The starting design was a 68-residue minibinder, modelled as two helices joined by a loop and lying against the target, a reactive intermediate/imine deaminase from Actinomycetes.

Target sequence: MSFTTITTRSAPSPAGAYSQGRRIGPFLQICGQIATDPATGAPLEADAAGQTRRVLEQLEAILGADGAGWDDVLMVRVYLASDDDFDAMDAAYRSVLAEPFPPRTTVTAGLAPGALIEVDALAVHT

Starting binder: SVEEVRRTGEAKLERFREQADQQVEKFAAKGLSDEDLDKLEAFFEAQYATQAERLARRLEKAERLAQQ

Predicted structure:
């Protein structure tokens, strides 16, 4: 069993010691994404809805680099800087993903400066 | 309130279990091996346990605050 590192220029380059995604067998783990401005790579200046859509766009790019899509996502984890942003995040999330939704865990956490939301995903495809 | 924390938390756990079962069925239909399906089930049991532990801690905190 070997692993494959997933990279794409359509999502932000790693800012530290991690990969955008890593595959072993049918399993792909995508690193936590925070919203970045695609033109500059800097943190995106947007409200929770805008940051959510951007993060999901980045996840989709990483999935696509592995030949996967949203239908292959097993589980999503959402990290919010504040519970106050839950409804805005959820509405934007539903505008991007379609039913049936994968299981999702949402928690509050300390995030990088300027980040309102961070999302990771585990996908499965053969 | 303590009761609201319990009610919403338990509803979230049940919804998670339902969605996890649907995912296992979906990937079985996609041809994932029995060995890998077992891994998916084990993964979801671990996630459920984590969420259940978090609910228990939130209930403990809510009960302590209600006693102040």
């Amino acid at each position: 069993m070997s692993f494959t590192t997933i990279t794409t220029r359509s999502a932000p380059s790693p800012a530290g010691a991690y990969s955008q995604g890593r595959r072993i067998g049918p399993f792909l783990q995508i690193c936590g994404q925070i919203a970045t401005d695609p033109a500059t790579g800097a943190p995106l200046e947007a409200d929770a809805a805008g940051q959510t859509r951007r993060v999901l766009e980045q996840l989709e790019a990483i999935l696509g680099a592995d030949g996967a899509g949203w239908d292959d996502v097993l589980m999503v984890r959402v990290y919010l800087a504040s519970d106050d942003d839950f409804d805005a995040m959820d509405a934007a999330y539903r505008s991007v993903l379609a039913e049936p939704f994968p299981p999702r865990t949402t928690v509050t956490a300390g995030l990088a400066p300027g980040a309102l939301i961070e999302v990771d995903a585990l996908a499965v495809h053969t | 309130s303590v009761e609201e924390v319990r009610r919403t938390g338990e509803a979230k756990l049940e919804r998670f279990r339902e969605q996890a079962d649907q995912q296992v069925e979906k990937f079985a239909a996609k041809g994932l091996s029995d060995e890998d399906l077992d891994k998916l089930e084990a993964f979801f049991e671990a996630q459920y346990a984590t969420q259940a532990e978090r609910l228990a801690r939130r209930l403990e905190k809510a009960e302590r605050l209600a006693q102040q």

Binder Phe16 and Phe27 on the first helix, with Leu40, Phe43 and Phe44 on the second, covered a hydrophobic patch around target Leu74, Met75 and Pro103. At its edge, binder Lys26 and Lys30 faced target Asp71 and Asp72. Every structure and outcome here came from computation, with no assay behind it. All swaps were in the binder.

## Step 1: positions 16 and 51

Phe16Ile replaced a ring resting on target Met75 and Pro103, while Gln51His changed a hydrogen-bond partner of target Thr105. The calculation strongly disfavored the pair. The binder could not be placed reliably, so either lost interaction might have mattered.

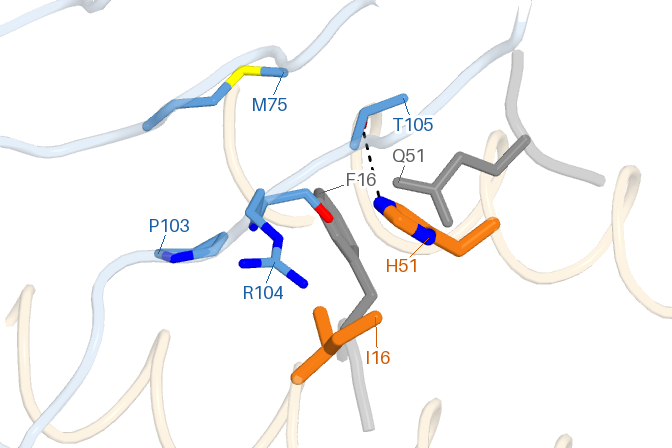
Phe16Ile and Gln51His near target Met75, Pro103 and Thr105, with old side chains gray, new ones orange and target residues blue. The close-ups each come from a single predicted structure, whose polar contacts are dashed; the text counts only contacts that most of the models share.

## Step 2: positions 30 and 44

Lys30Arg altered a salt-bridge partner of target Asp71 and Asp72, and Phe44Pro removed a ring touching target Leu74 and Pro103. This was a predicted gain, and the variant became the current lead. Arg30 paired with target Asp72 and hydrogen-bonded to the backbone of Val124; Pro44 still touched target Leu74. Proline usually strains a helix, but shifted contacts along the first helix suggested a helpful reseating.

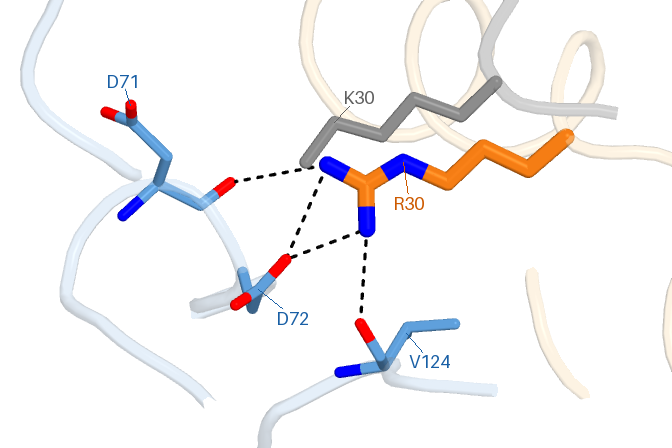
Lys30Arg beside target Asp71, Asp72 and Val124.

## Step 3: positions 15, 16, 24 and 43

Arg15Pro, Phe16Tyr, Val24Arg and Phe43His came together. On the target, the old residues had respectively sat near like-charged Arg94, covered Pro103 through Thr105, grazed Leu74, and touched Phe27 and Leu122. A large predicted loss followed, with no dependable placement. A helical proline or added polarity on the hydrophobic face could have been responsible.

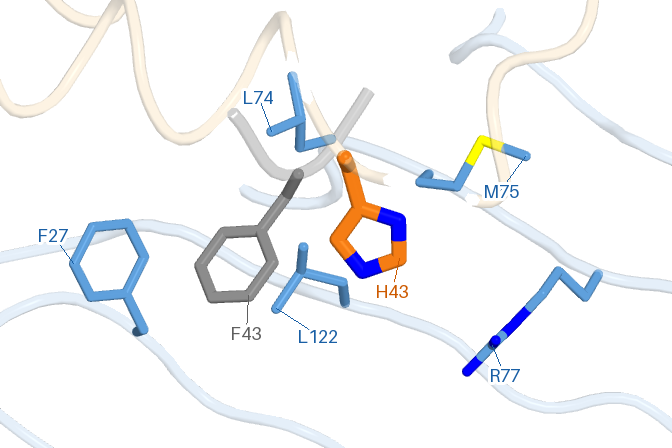
Phe43His among target Phe27, Leu74, Met75 and Leu122.

## Step 4: positions 16 and 36

Phe16Arg changed the ring over target Pro103 through Thr105, and Asp36Asn neutralized a residue against target Pro26 and Phe27. They were predicted to weaken binding sharply, leaving the binder's position uncertain. Exchanging an aromatic ring for a charge was the more drastic change and the likelier cause.

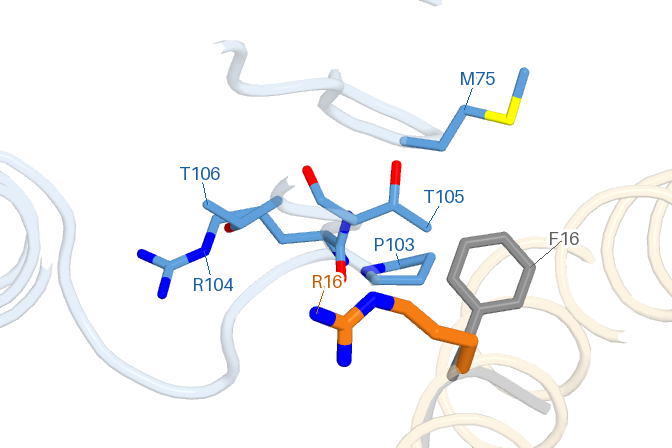
Phe16Arg near target Pro103, Arg104 and Thr105, overlaid on the earlier design's pose.

## Step 5: positions 26 and 27

Lys26Leu removed a hydrogen-bond donor to the backbone of target Asp71. Phe27Asp replaced a ring nestled among target Asp72, Val73, Leu74 and Val124. The variant was heavily disfavored by the calculation and found no credible fit. A carboxylate probably suited neither the hydrophobic residues nor the acidic neighbors.

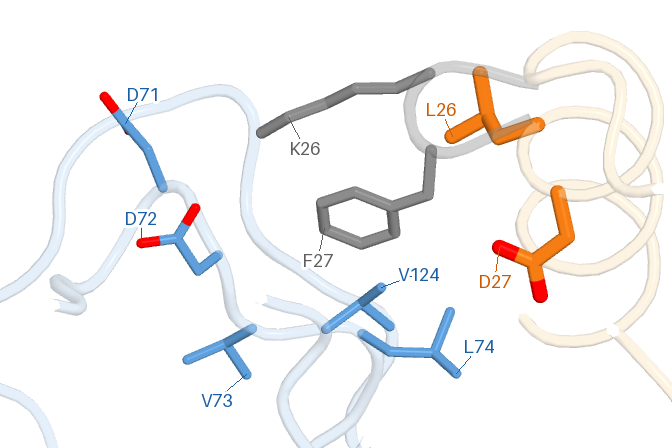
Phe27Asp and Lys26Leu near target Asp71, Asp72, Leu74 and Val124, overlaid on the earlier design's pose.

## Step 6: positions 15, 16, 32 and 39

Arg15Leu and Phe16Met changed residues near target Arg94 and Pro103, respectively. Leu32Arg, in the loop, and Lys39Arg changed those touching target Pro26 and Phe27. The predicted loss was large, with no trustworthy complex to inspect. Losing the ring at position 16 or charging the loop might have explained it.

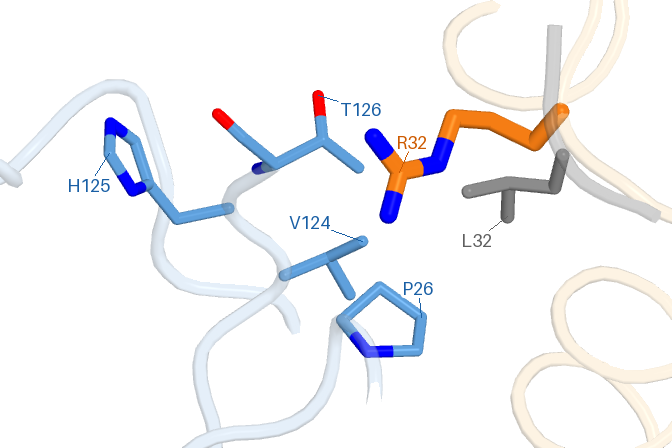
Leu32Arg near target Pro26 and Val124, overlaid on the earlier design's pose.

## Step 7: positions 12 and 54

Lys12Arg changed a residue with no consistent target partner, and Arg54Tyr one lying against target Val107. The calculation favored the pair, making this the current lead. Arg12 reached target Phe86, while Tyr54 kept the Val107 contact and hydrogen-bonded to target Thr108, including its backbone. Both plausibly extended the interface, tyrosine by offering a ring and a hydroxyl to a partly polar strand.

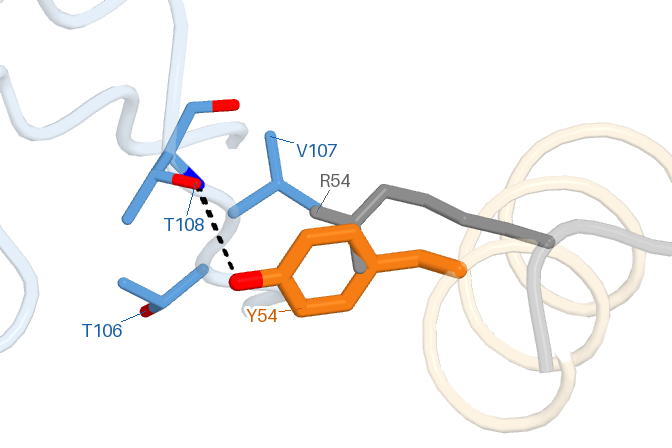
Arg54Tyr beside target Thr106, Val107 and Thr108.

## Step 8: positions 23, 36, 39 and 54

Gln23Met and Tyr54Leu replaced residues hydrogen-bonded to the target backbone at Val73 and Thr108. Asp36Gln and Lys39Glu altered two that touched target Phe27. Together they were predicted to weaken binding. Met23 lay against the target's proline-rich loop and Leu54 against its Val107, but neither side chain could hydrogen-bond as before, and binder Arg58 lost its salt bridge to target Asp83. Nonpolar contact apparently did not compensate.

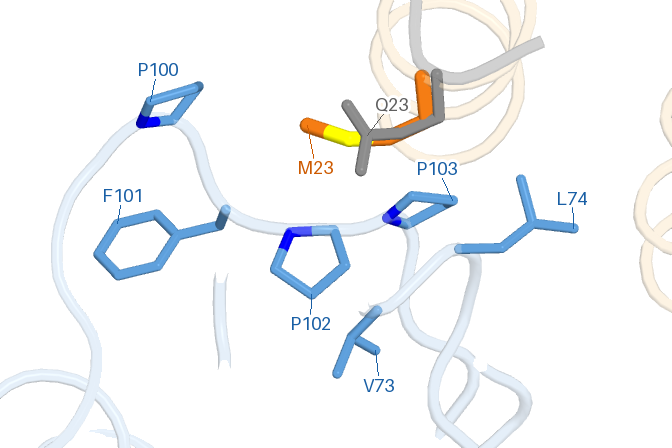
Gln23Met near target Val73, Pro100, Pro102 and Pro103.

## Step 9: positions 39 and 44

Lys39Leu changed a residue against target Phe27, and Pro44Leu one against target Leu74 and Met75. The result was a predicted loss. Both leucines kept those partners, while contacts elsewhere were both gained and lost, leaving no clear explanation.

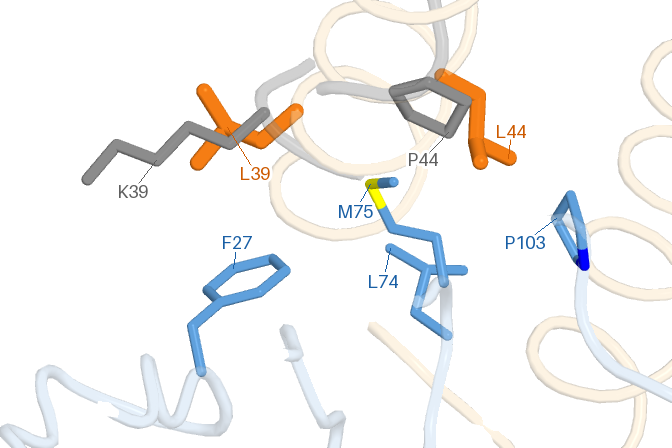
Pro44Leu and Lys39Leu near target Phe27, Leu74 and Met75.

## Step 10: positions 40 and 51

Leu40Tyr enlarged a residue touching target Leu74. Gln51Gly removed a side chain that met target Thr105 and hydrogen-bonded to the backbone of Thr106. The calculation strongly disfavored this variant and could not settle its placement. Tyrosine may have crowded the patch, or glycine may have loosened the helix.

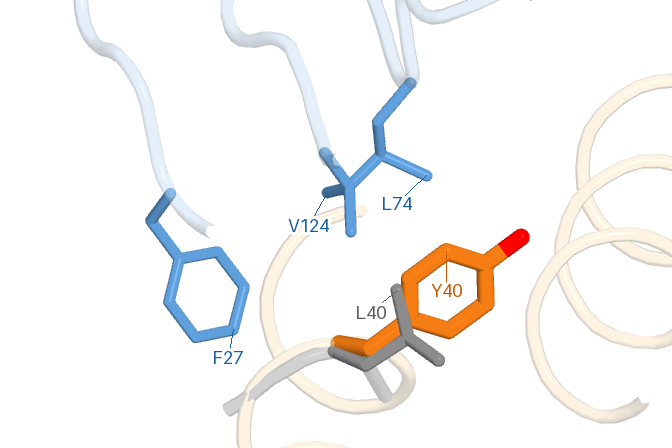
Leu40Tyr near target Phe27, Leu74 and Val124.

## Step 11: positions 27, 43, 44 and 47

Phe27Val, Phe43Ile and Pro44Asp changed residues covering target Leu74, Met75, Leu122 and Val124. Gln47Met replaced a hydrogen-bond partner of target Val76 and Thr105. A large predicted loss resulted, without a reliable binding arrangement. Smaller side chains, a charge on the hydrophobic patch and lost hydrogen bonding were all plausible causes.

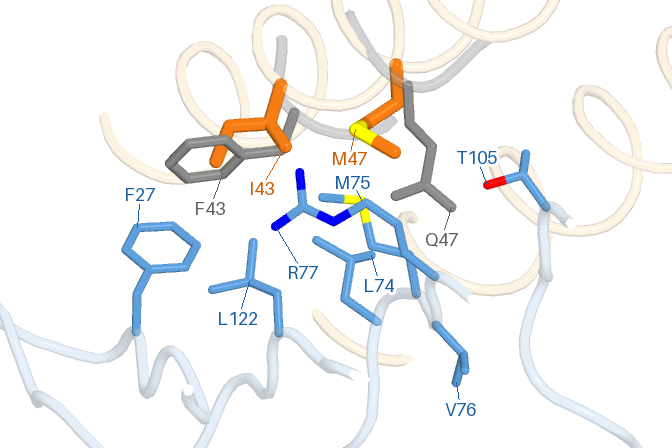
Gln47Met and Phe43Ile near target Met75, Val76, Thr105 and Leu122, overlaid on the earlier design's pose.

## Step 12: positions 12, 27, 54 and 58

Arg12Lys and Tyr54Arg restored starting residues at sites touching target Phe86 and Thr108, respectively. Phe27Tyr added a hydroxyl to the ring by target Leu74 and Val124, and Arg58Lys changed the partner of target Asp83. Binding was predicted to weaken greatly. With no convincing placement, the causes could not be separated.

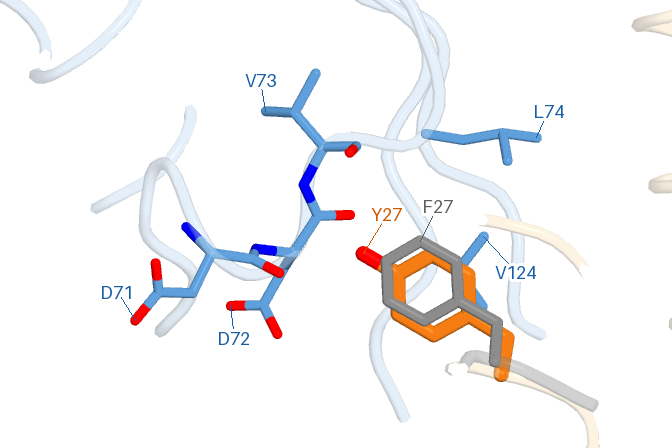
Phe27Tyr near target Asp72, Leu74 and Val124, overlaid on the earlier design's pose.

## Step 13: positions 27 and 54

Phe27Tyr and Tyr54Arg were tried without the other two, again changing the rings against target Leu74 and Val107. The predicted loss was again large and the placement unresolved, so the lysine swaps were not needed for it. Earlier designs had accommodated Arg54, which pointed, by inference, to a poorly tolerated hydroxyl at position 27.

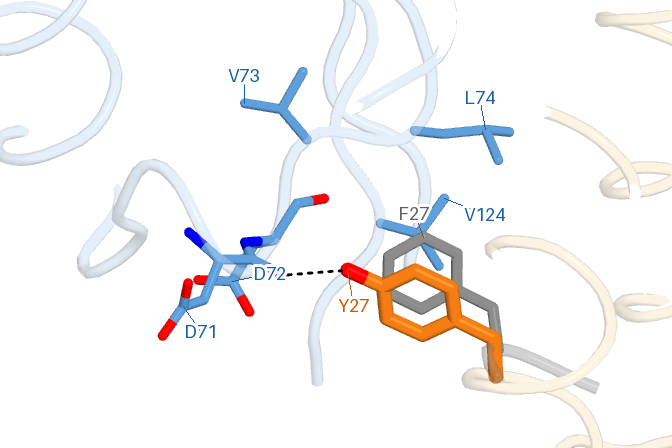
Phe27Tyr among target Asp72, Val73, Leu74 and Val124.

## Step 14: positions 22, 44, 50 and 51

Gln22His and Thr50Trp changed residues lacking regular target contact. Pro44Leu revisited the site over target Leu74 and Met75, and Gln51Asn shortened the residue by target Thr105 and Thr106. The set was predicted to strengthen binding and became the current lead. His22 reached target Pro100, Trp50 lay against target Val107, Asn51 hydrogen-bonded to target Thr105, and Leu44 kept proline's partners. The new rings probably added useful surface. Leu44 had also appeared in step 9's loss, so it could not be credited alone.

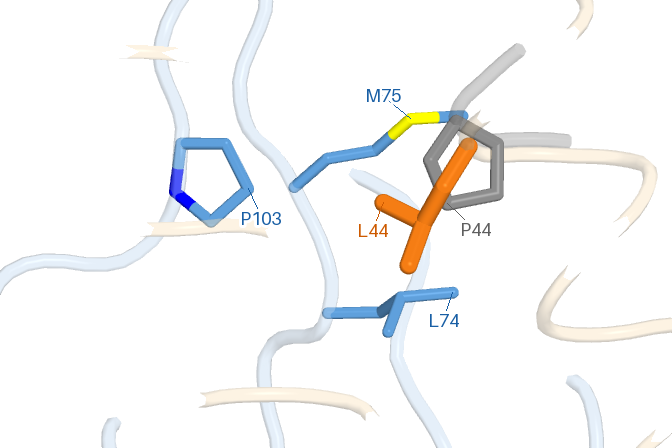
Pro44Leu near target Leu74, Met75 and Pro103.

## Step 15: positions 30 and 43

Arg30Lys changed the partner of target Asp71 and Asp72, and Phe43Met the ring against target Phe27 and Leu122. Predicted binding was essentially unchanged, and the current lead stayed. Lys30 kept the salt bridges and Met43 the hydrophobic contacts, suggesting that charge and nonpolar bulk mattered more here than exact identity.

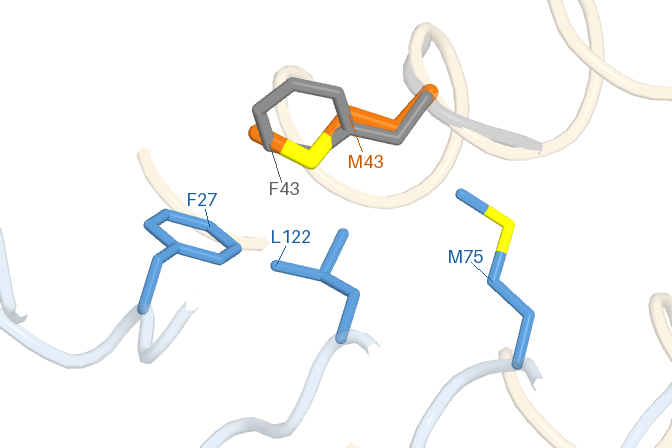
Phe43Met near target Phe27, Met75 and Leu122.

## Step 16: positions 12, 20, 23 and 58

Arg12Leu and Arg58Glu replaced the partners of target Phe86 and Asp83. Ala20Pro changed a residue grazing target Pro103, and Gln23Val one hydrogen-bonded to the backbone of target Val73 and Leu74. The calculation strongly disfavored them. Leu12 and Glu58 lost steady contact, Val23 kept only target Pro103, and Pro20 still just brushed it. Lost polar anchors, charge reversal and helix strain may all have contributed.

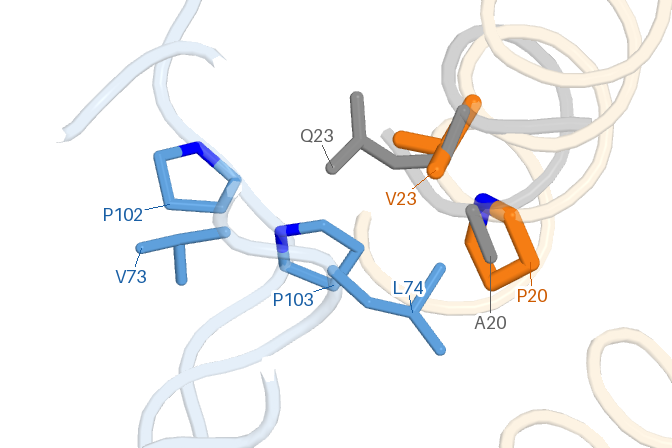
Gln23Val and Ala20Pro near target Val73, Leu74 and Pro103.

## What this target wants

The best design came from step 14, with a confidently modelled interface and a large predicted gain over the start. It carried Lys12Arg, Gln22His, Lys30Arg, Phe44Leu, Thr50Trp, Gln51Asn and Arg54Tyr.

Final binder: SVEEVRRTGEARLERFREQADHQVEKFAARGLSDEDLDKLEAFLEAQYAWNAEYLARRLEKAERLAQQ

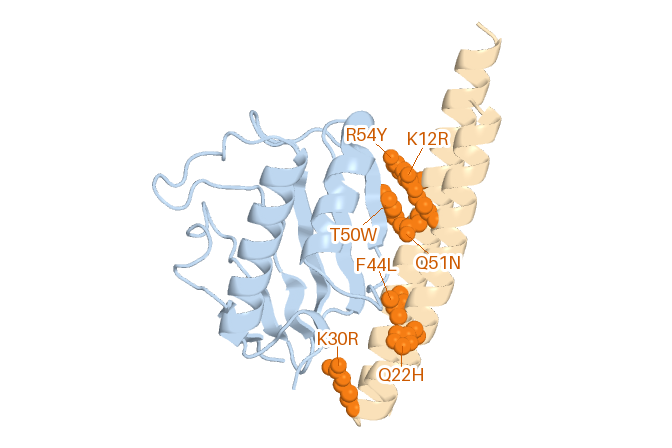
The whole final complex, with the target pale blue, the binder pale orange and side chains differing from the start as orange spheres.

Because swaps always came in groups, preferences at single positions remained inferences. The predictions favored a hydrophobic center: binder Phe16 over target Pro103, binder Phe27, Leu40 and Leu44 around target Leu74, and phenylalanine or methionine at position 43 against target Leu122.

Around that center, they favored amides at binder positions 23, 47 and 51 for hydrogen bonding to the backbone of target Val73 and Leu74 and to Thr105. Positive side chains at 26, 30 and 58 suited target Asp71, Asp72 and Asp83. Binder Arg12, His22, Trp50 and Tyr54 extended coverage to target Phe86, Pro100, Val107 and Thr108.

The calculation disfavored every variant that replaced binder Phe16 or Phe27, even with tyrosine, and those that made position 23 or 47 nonpolar. Such swaps, along with new charges on the hydrophobic center, were the ones the predictions argued for avoiding.